# Side-chain variants of a minibinder against a bacterial carboxylic ester hydrolase

The binder covers a patch of helices and connecting loops on a carboxylic ester hydrolase from Pseudomonadota. The patch combines nonpolar side chains, accessible backbone groups and scattered charges.

Target sequence: MTQRDGAWYDRMYNNRALVPEHAAHFTYWRETSAQVRATQRCFQDVAYGRGLNETLDIFPSDTANEKAPVVVFIHGGFWRALDKSDHSFIAPTFTVQGAHVVVPNYALCPTVTVSDIALQMVKCVAWVWRNIHRFGGDPSRITLMGHSAGGQLVAQLLACDWHAYAADLPPHLVTKALSISGLYELESVRATPYLKDSLRLTEQEAVRNSPAWMPAPQQATLYSVVGDIESEEFLRHNLLIQQSWGKDRVPVAEALDGLQHFSIVEALTQPGHRLHTLALELLNK

Starting 90-residue minibinder: KKLFLVFIKASQKTDDIDLLKELAKEAIKDLLGDDDGPGEEDAKEAGKEFLKNVDSTDYTVPELVEAVKKVAYKFYQVELFNDDDDPDRR

In silico complex, binder last:
């Protein structure tokens, strides 16, 4: 019988340590994102709520003038790092396909809790549904996409009872999500010492923000992917969500060849890659 | 709330539906608390209805797990949605 200790969890979850080249990925994301914002139409820092971090960027479709499908891309960073400005590089992948791309910010731990961030994403997606038509988007065609902690957030959003949040919202506001290297039970994250002081997860917070322990969402499709050279824990999470929600709701749970925790995000932007193909399938459902 | 996770983990290890029903009742009682305090009425009603019917309902293990998840999530989601500063809930 083997016990897992904090050092083991740190090894499994510290992606920056596992991927020595991570800084080059962050530089590429940041610089390419700055170029996208400099050369492509966008509406920056649109408020979806009253908080300082409750802003989003909208990158309109290259081609559609009205009723464009909408991608909402939620960034990772273990709820404690990164910014929407690092992720504008995702947008051209979908604007060229006729979609609007929305990239939100959220407040970061330890200033807020993971539950606070989940609420911000509920407010964000509600704002998109209520308002994206003013930008030519179709609120009936919202697809969620997220990486790492953002993958956890998009899975939680699929399970959300939207009508319970606000009476004007339809119960199936979002039905399609792509989670990339997602996290679906947070007990393991809570057990990870290097994250403890920033995330400050209690037992109860870990359980109630674990998509694997939420009811499988009705009339929804989640595609879950992970890089096949990611840690045992990220590989386990990818299988966990399909096991917990069932193959009817999670028809895709794939480990993608040769990708690590950061390069997998870049594969999303590469035409012909399996991940790009999966993303377009969801967009066009 | 600890008892909900105990139920989830047990459901992954056994098909003993009678044992799982007992663990589910303990988990739901833990979420309800011990009185009609200020908890949310819809979540409390769902929890009480589950307890009333669980012993007489022919669940498969997956069906029982989903039923318990649905009740538990009403409690968790109510806590999430109680933000006094949120104008979107008007």
């Amino acid at each position: 019988m083997t016990q897992r200790d904090g050092a083991w969890y740190d090894r499994m979850y510290n992606n920056r340590a596992l991927v020595p080249e991570h800084a080059a990925h962050f530089t590429y994301w940041r610089e390419t994102s700055a170029q996208v914002r400099a050369t492509q139409r966008c509406f920056q820092d649109v408020a979806y709520g009253r908080g300082l971090n409750e802003t989003l960027d909208i990158f309109p479709s290259d081609t559609a003038n009205e009723k464009a499908p909408v991608v909402v891309f939620i960034h990772g960073g273990f709820w404690r790092a990164l910014d929407k400005s690092d992720h504008s590089f995702i947008a051209p992948t979908f604007t060229v396909q006729g979609a609007h791309v929305v990239v939100p910010n959220y407040a970061l731990c330890p200033t807020v809790t993971v539950s606070d961030i989940a609420l911000q994403m509920v407010k964000c997606v509600a704002w998109v549904w209520r308002n994206i038509h003013r930008f030519g988007g179709d609120p009936s065609r919202i697809t969620l996409m997220g990486h790492s902690a953002g993958g956890q957030l998009v899975a939680q959003l699929l399970a959300c009872d939207w009508h319970a949040y606000a009476a004007d919202l339809p119960p199936h506001l979002v039905t399609k999500a792509l989670s990339i290297s997602g996290l679906y039970e947070l007990e393991s994250v809570r057990a990870t010492p290097y994250l403890k002081d920033s995330l400050r997860l209690t037992e109860q917070e870990a359980v109630r923000n674990s998509p694997a322990w939420m009811p499988a969402p009705q009339q929804a499709t989640l595609y879950s992917v992970v890089g096949d050279i990611e840690s045992e824990e990220f590989l386990r999470h990818n299988l966990l969500i399909q096991q917990s929600w069932g193959k009817d709701r999670v028809p895709v749970a794939e480990a993608l060849d040769g990708l690590q925790h950061f390069s997998i995000v870049e594969a999303l932007t590469q035409p012909g890659h399996r991940l790009h193909t999966l993303a377009l399938e969801l967009l066009n459902k | 709330k600890k008892l909900f996770l105990v139920f989830i983990k047990a459901s992954q290890k056994t098909d003993d539906i009678d044992l799982l029903k007992e663990l589910a009742k303990e988990a739901i009682k833990d979420l309800l608390g011990d009185d009609d305090g200020p908890g949310e009425e819809d979540a409390k009603e769902a929890g009480k209805e589950f307890l009333k019917n669980v012993d007489s309902t022919d669940y498969t293990v997956p069906e029982l797990v989903e039923a318990v998840k649905k009740v538990a999530y009403k409690f968790y989601q109510v806590e999430l949605f109680n933000d006094d500063d949120d104008p979107d809930r008007r």

Binder helix 1 lies against target V207 and W213. Helix 4 runs from target P215 toward L119 and Y165, and the binder's acidic tail continues past that tyrosine. All structures and changes in binding described here come from computation, not experiment. Each variant is compared with its parent, the best design up to that point.

## 1. D85A/R89L

D85A/R89L is computed to be strongly unfavorable. In the parent's tail, R89 rests on target Y165 and hydrogen-bonds to the backbone of A164 and Y165, while the D85 backbone bonds to target R50. L89 only grazes the target, and A85 has no lasting contact. Leucine cannot replace arginine's hydrogen bonds, a plausible cause, although the two mutations are not separated here.

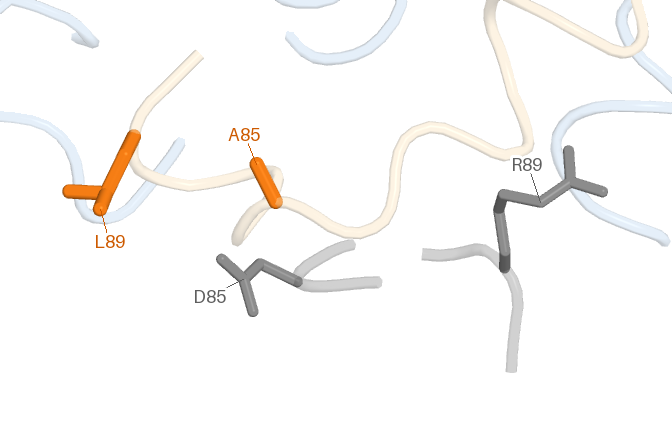
D85A/R89L, with the parent laid onto the new pose, old side chains in gray and new ones in orange; target residues, blue in other close-ups, are too distant to be drawn. These views use one predicted model apiece and draw its polar contacts as dashes; the text counts only contacts that most of the models share.

## 2. D88W

By the model, D88W makes the design far less likely to bind. Binder D88 forms a salt bridge and a backbone hydrogen bond with target R130. Tryptophan removes the charge and adds bulk to the tail, but the variant cannot be placed reliably on the target, so the cause remains uncertain.

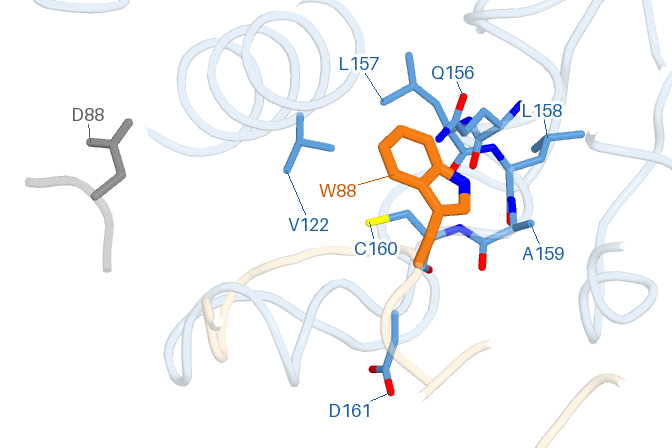
D88W laid onto the parent's pose, with target V122 and Q156 through D161.

## 3. K69S/F81M

K69S/F81M is expected to hurt binding severely. On helix 4, K69 lies along target W213, M214 and P215 and hydrogen-bonds to the A212 backbone, while binder F81 sits against target C160, A164 and Y165. Serine lacks lysine's reach and methionine lacks the flat ring. Either loss could matter, and no dependable pose is available to distinguish them.

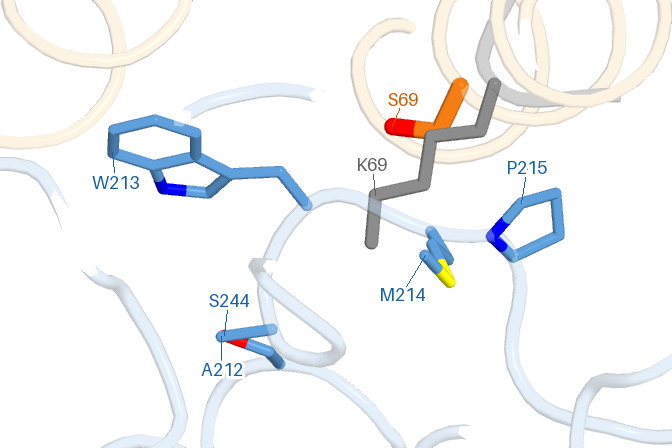
K69S beside target A212, W213, M214 and P215.

## 4. F4E/K69F

F4E/K69F leaves predicted binding about the same, and the parent is kept. E4 gives up the contacts of binder F4 with target V207 and W213. F69 loses the lysine's contacts and meets target V207 instead. The binder shifts, forming a salt bridge from its K9 to target E203 and a hydrogen bond from its Q77 to the target A159 backbone. These gains may offset the losses.

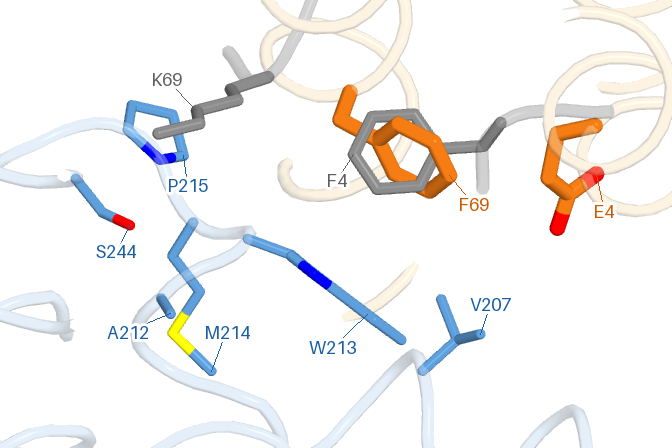
F4E/K69F with target V207 and A212 through P215.

## 5. K69L/K70M

The model finds K69L/K70M much less likely to bind, and it gives no trustworthy pose. Both parent lysines touch target P215. Their replacements keep a hydrocarbon surface but remove two positive charges and the amine that bonds to the target A212 backbone. Nonpolar character alone appears insufficient for this pair of positions.

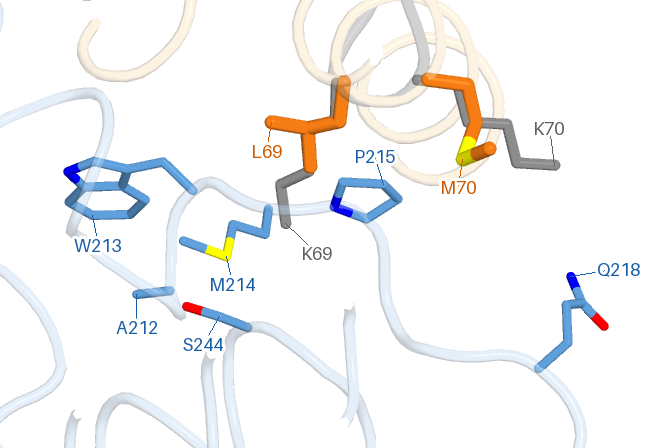
K69L/K70M laid onto the parent's pose, with target A212 through P215 and Q218.

## 6. F81M/R89Y

F81M/R89Y is computed to be unfavorable. In a shifted pose, M81 keeps target Y165 but trades C160 and A164 for V122, and Y89 makes no stable contact. Binder D86 also loses its hydrogen bond to target Y165. The hold around that tyrosine seems to loosen, though neither mutation can be blamed alone.

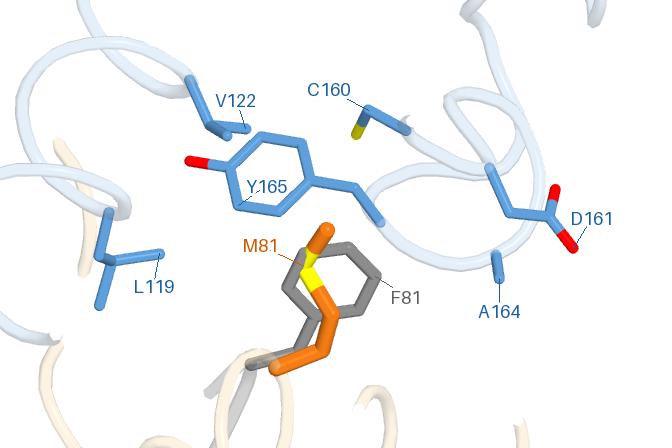
F81M among target V122, C160, A164 and Y165.

## 7. Y73W

Y73W is expected to help binding greatly, and the variant becomes the parent. In the middle of helix 4, Y73 contacts target A159, M214 and P215. Tryptophan keeps these, reaches target Q156 and hydrogen-bonds to the A159 backbone. The larger indole probably fills this site better while offering its ring NH to a backbone carbonyl. The predicted gain comes despite lost contacts elsewhere, including that of binder E79 with target R208.

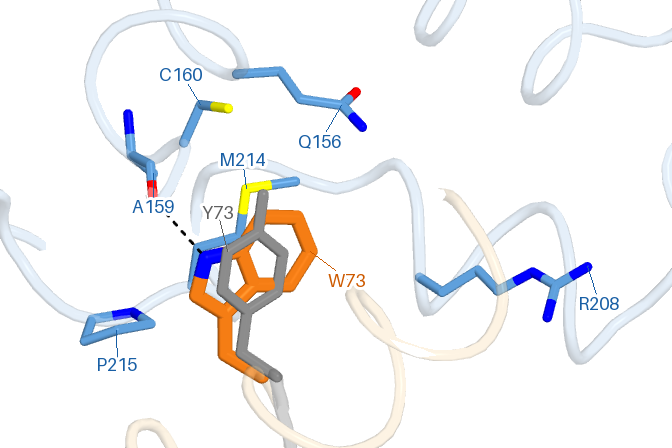
Y73W with target Q156, A159, M214 and P215.

## 8. L80V

With L80V, the design is much less likely to bind, by the model. Binder L80 reaches target S115 and L119, whereas V80 meets target R208 in an altered pose. Binder W73 loses its contacts with target Q156 and A159, including the hydrogen bond. Valine is shorter and less suited to a helix, so leucine may be needed to seat helix 4 where the tryptophan fits.

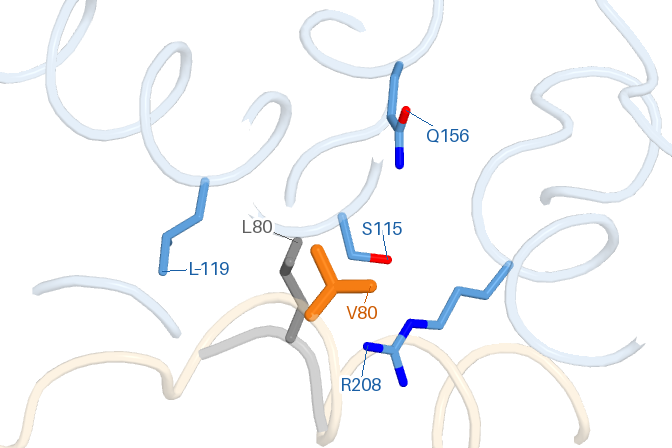
L80V with target S115, L119, Q156 and R208.

## 9. K69N/Q77R

K69N/Q77R is computed to be highly unfavorable. Both parent side chains hydrogen-bond to target backbone, K69 at A212 and Q77 at D161. Such bonds depend on reach, and asparagine may be too short or arginine too long. Without a reliable pose for the variant, neither explanation can be confirmed.

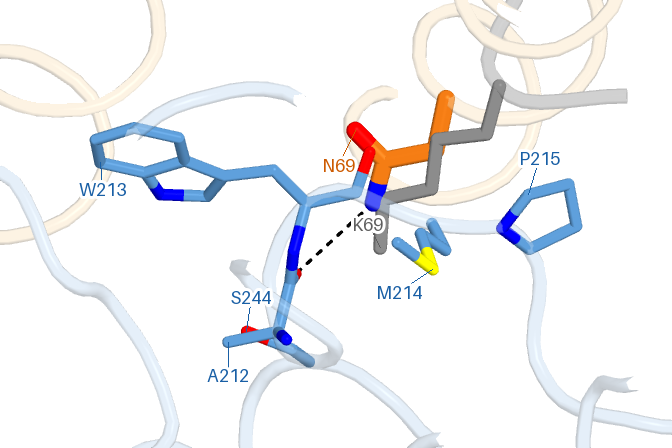
K69N beside target A212 through P215 and S244.

## 10. K2D

K2D is computed to be favorable and is carried forward. Near the binder's N terminus, K2 touches target E203, though the salt bridge of the starting design is absent in this parent. D2 keeps the contact and adds a hydrogen bond through its own backbone. Charge pairing cannot explain an aspartate doing better beside a glutamate; a better-placed backbone might.

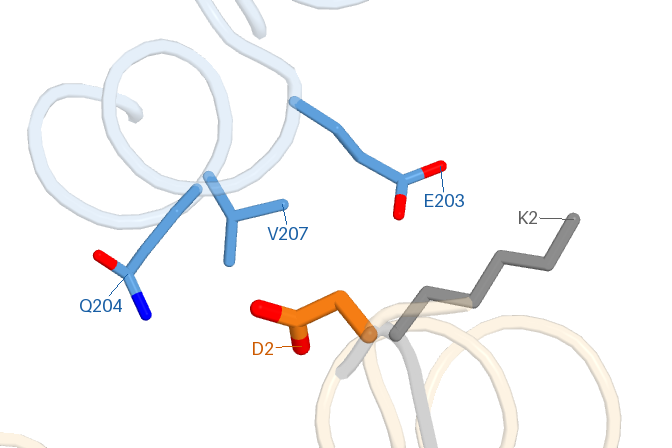
K2D with target E203, Q204 and V207.

## 11. F81R/D83Q

F81R/D83Q is expected to hurt. R81 retains target Y165 but loses C160 and A164. Q83 removes a negative charge near target D116 and only brushes L119. Binder W73 also loses target Q156, and binder L80 loses target S115. Placing a charge in the phenylalanine's nonpolar site plausibly outweighs any relief of repulsion, but the effects are not isolated.

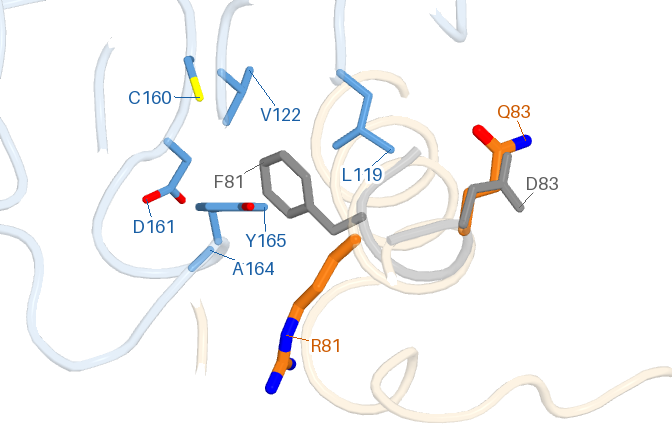
F81R/D83Q with target L119, C160, A164 and Y165.

## 12. D85Q

D85Q is computed to be neutral and is not retained. In this parent, D85 only skims target R50, and glutamine finds no steady partner. The charge at this tail position appears to contribute little.

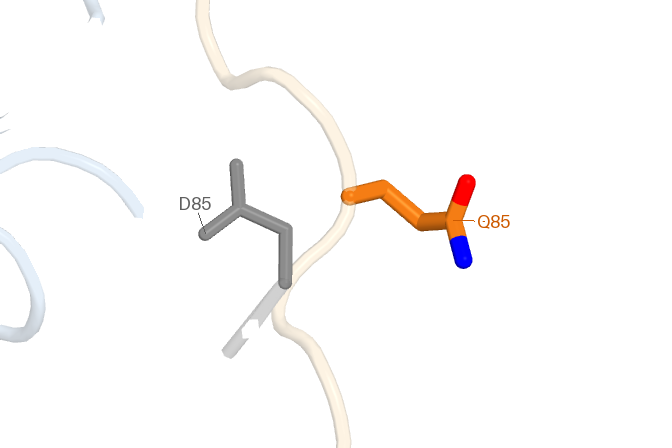
D85Q, with the parent laid onto the new pose and no target residue near enough to draw.

## 13. D85W

By the model, D85W is about as likely to bind as the parent, which stays in place. W85 exchanges a glancing contact with target R50 for contact with D116. Meanwhile, binder D84 loses target L119, and binder R89 no longer lies against target Y165. The large ring seems to redistribute tail contacts without a net gain.

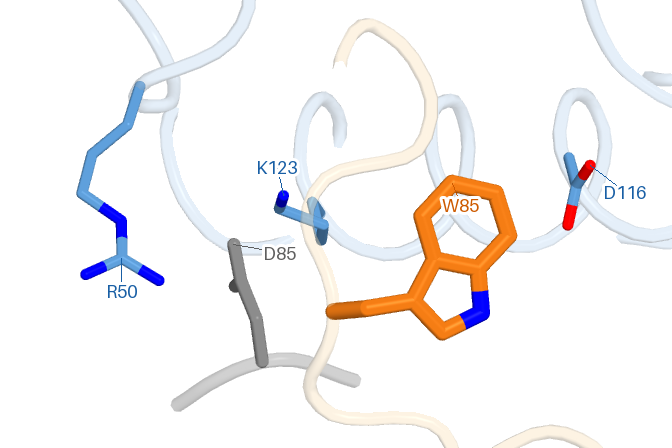
D85W with target R50, D116 and K123.

## 14. E66K/K69L

E66K/K69L makes binding less likely in the model. Binder E66 touches target P215 and hydrogen-bonds to the A216 backbone, and K66 does neither. L69 still meets target W213 and M214 but loses P215 and the bond to A212. Binder K70 also leaves P215, and the tail contacts rearrange. The pair probably loosens this end of helix 4 from the target loop.

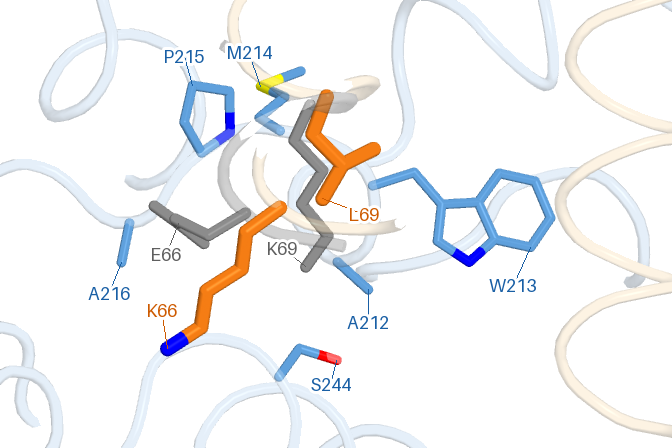
E66K/K69L along target A212 through A216.

## 15. D84G

D84G is expected neither to help nor to hurt, and it is not carried forward. Binder D84 contacts target L119 and Y165 and hydrogen-bonds to the tyrosine. Glycine gives up nearly all of this, but binder D86 takes over the bond and reaches target K123. One tail aspartate can apparently stand in for another.

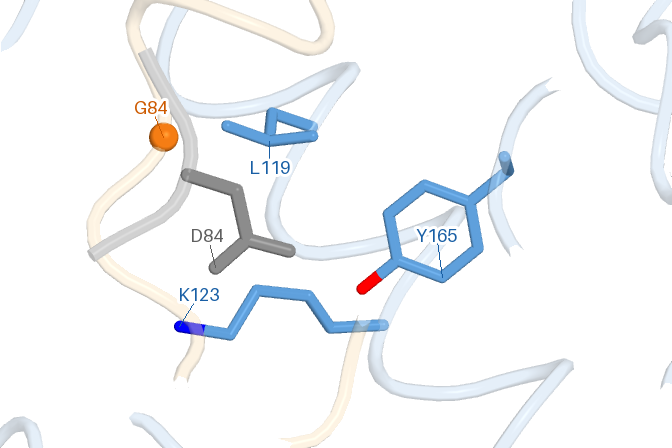
D84G with target L119, K123 and Y165.

## 16. Q12A

Q12A has essentially no computed effect, so the parent stands. On helix 1, Q12 makes only marginal contact with target W213, and alanine makes none that persists. The glutamine seems to add little to the interface.

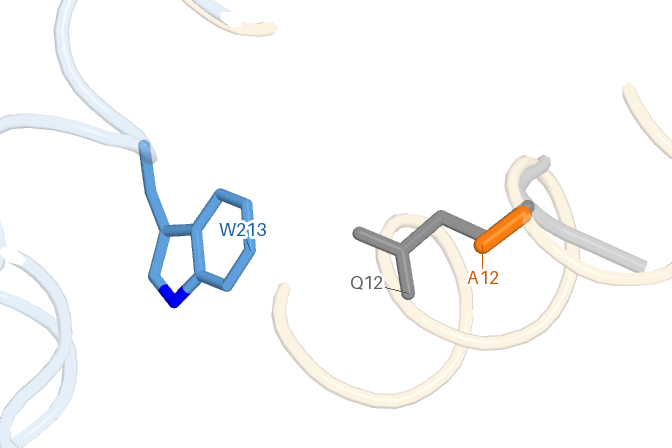
Q12A near target W213.

## 17. D36F/D83K

D36F/D83K is computed to be favorable, and both mutations are kept. Binder D83 sits close to the like-charged target D116, whereas K83 forms a salt bridge with it and contacts S115. Binder Q77 and E79 also regain close contact with target D161 and R208, respectively. In a binder loop, D36 has no stable contact and F36 just grazes target R208. Turning repulsion into attraction is the likelier explanation, but no variant tests D83K alone.

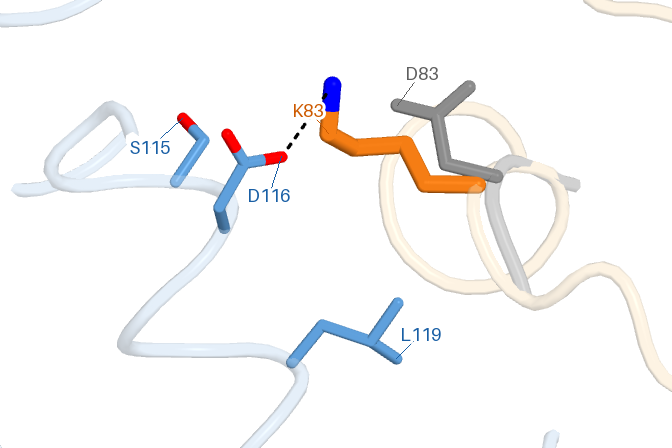
D83K with target S115, D116 and L119.

## The resulting design

The best design of the series carries K2D/D36F/Y73W/D83K and is predicted to be far more likely to bind than the starting design.

Final sequence: KDLFLVFIKASQKTDDIDLLKELAKEAIKDLLGDDFGPGEEDAKEAGKEFLKNVDSTDYTVPELVEAVKKVAWKFYQVELFNKDDDPDRR

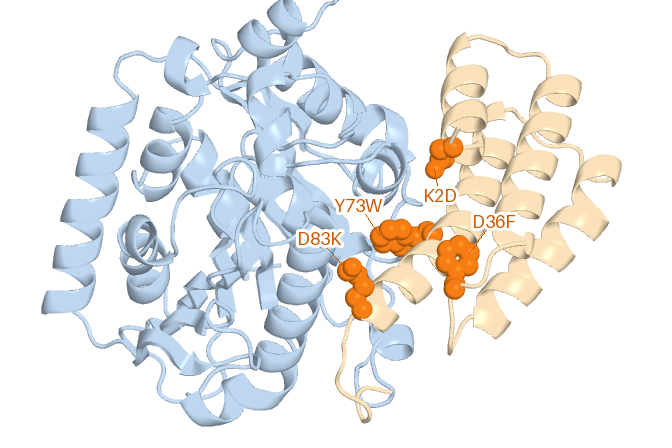
The final complex, with the target in pale blue, the binder in pale orange and the side chains that differ from the start as orange spheres.

## What the predictions favor against this target

The predictions favor an interface carried by helix 4, combining nonpolar fit with hydrogen bonds to the target backbone. The clearest single-position preferences are tryptophan at binder position 73, bonded to target A159, and leucine over valine at 80, against target S115 and L119. Paired mutations give less direct support to phenylalanine at 81, beside target Y165, and a positive charge at 83, opposite target D116.

The model also favors keeping binder E66, K69, Q77 and R89, whose polar side chains reach target backbone groups, though each is changed only alongside another mutation. K69 is not indispensable, since F4E/K69F holds level in a shifted pose. On helix 1, F4, L5 and I8 provide nonpolar cover for target V207 and W213, and aspartate is preferred to lysine at nearby position 2.

Binder positions 12, 84 and 85 tolerate the single mutations tried. The changes to avoid, by these predictions, are shortening L80 to valine, placing tryptophan at 88, and combinations that remove the ring at 81 or give up hydrogen bonds to the target backbone without compensating contacts.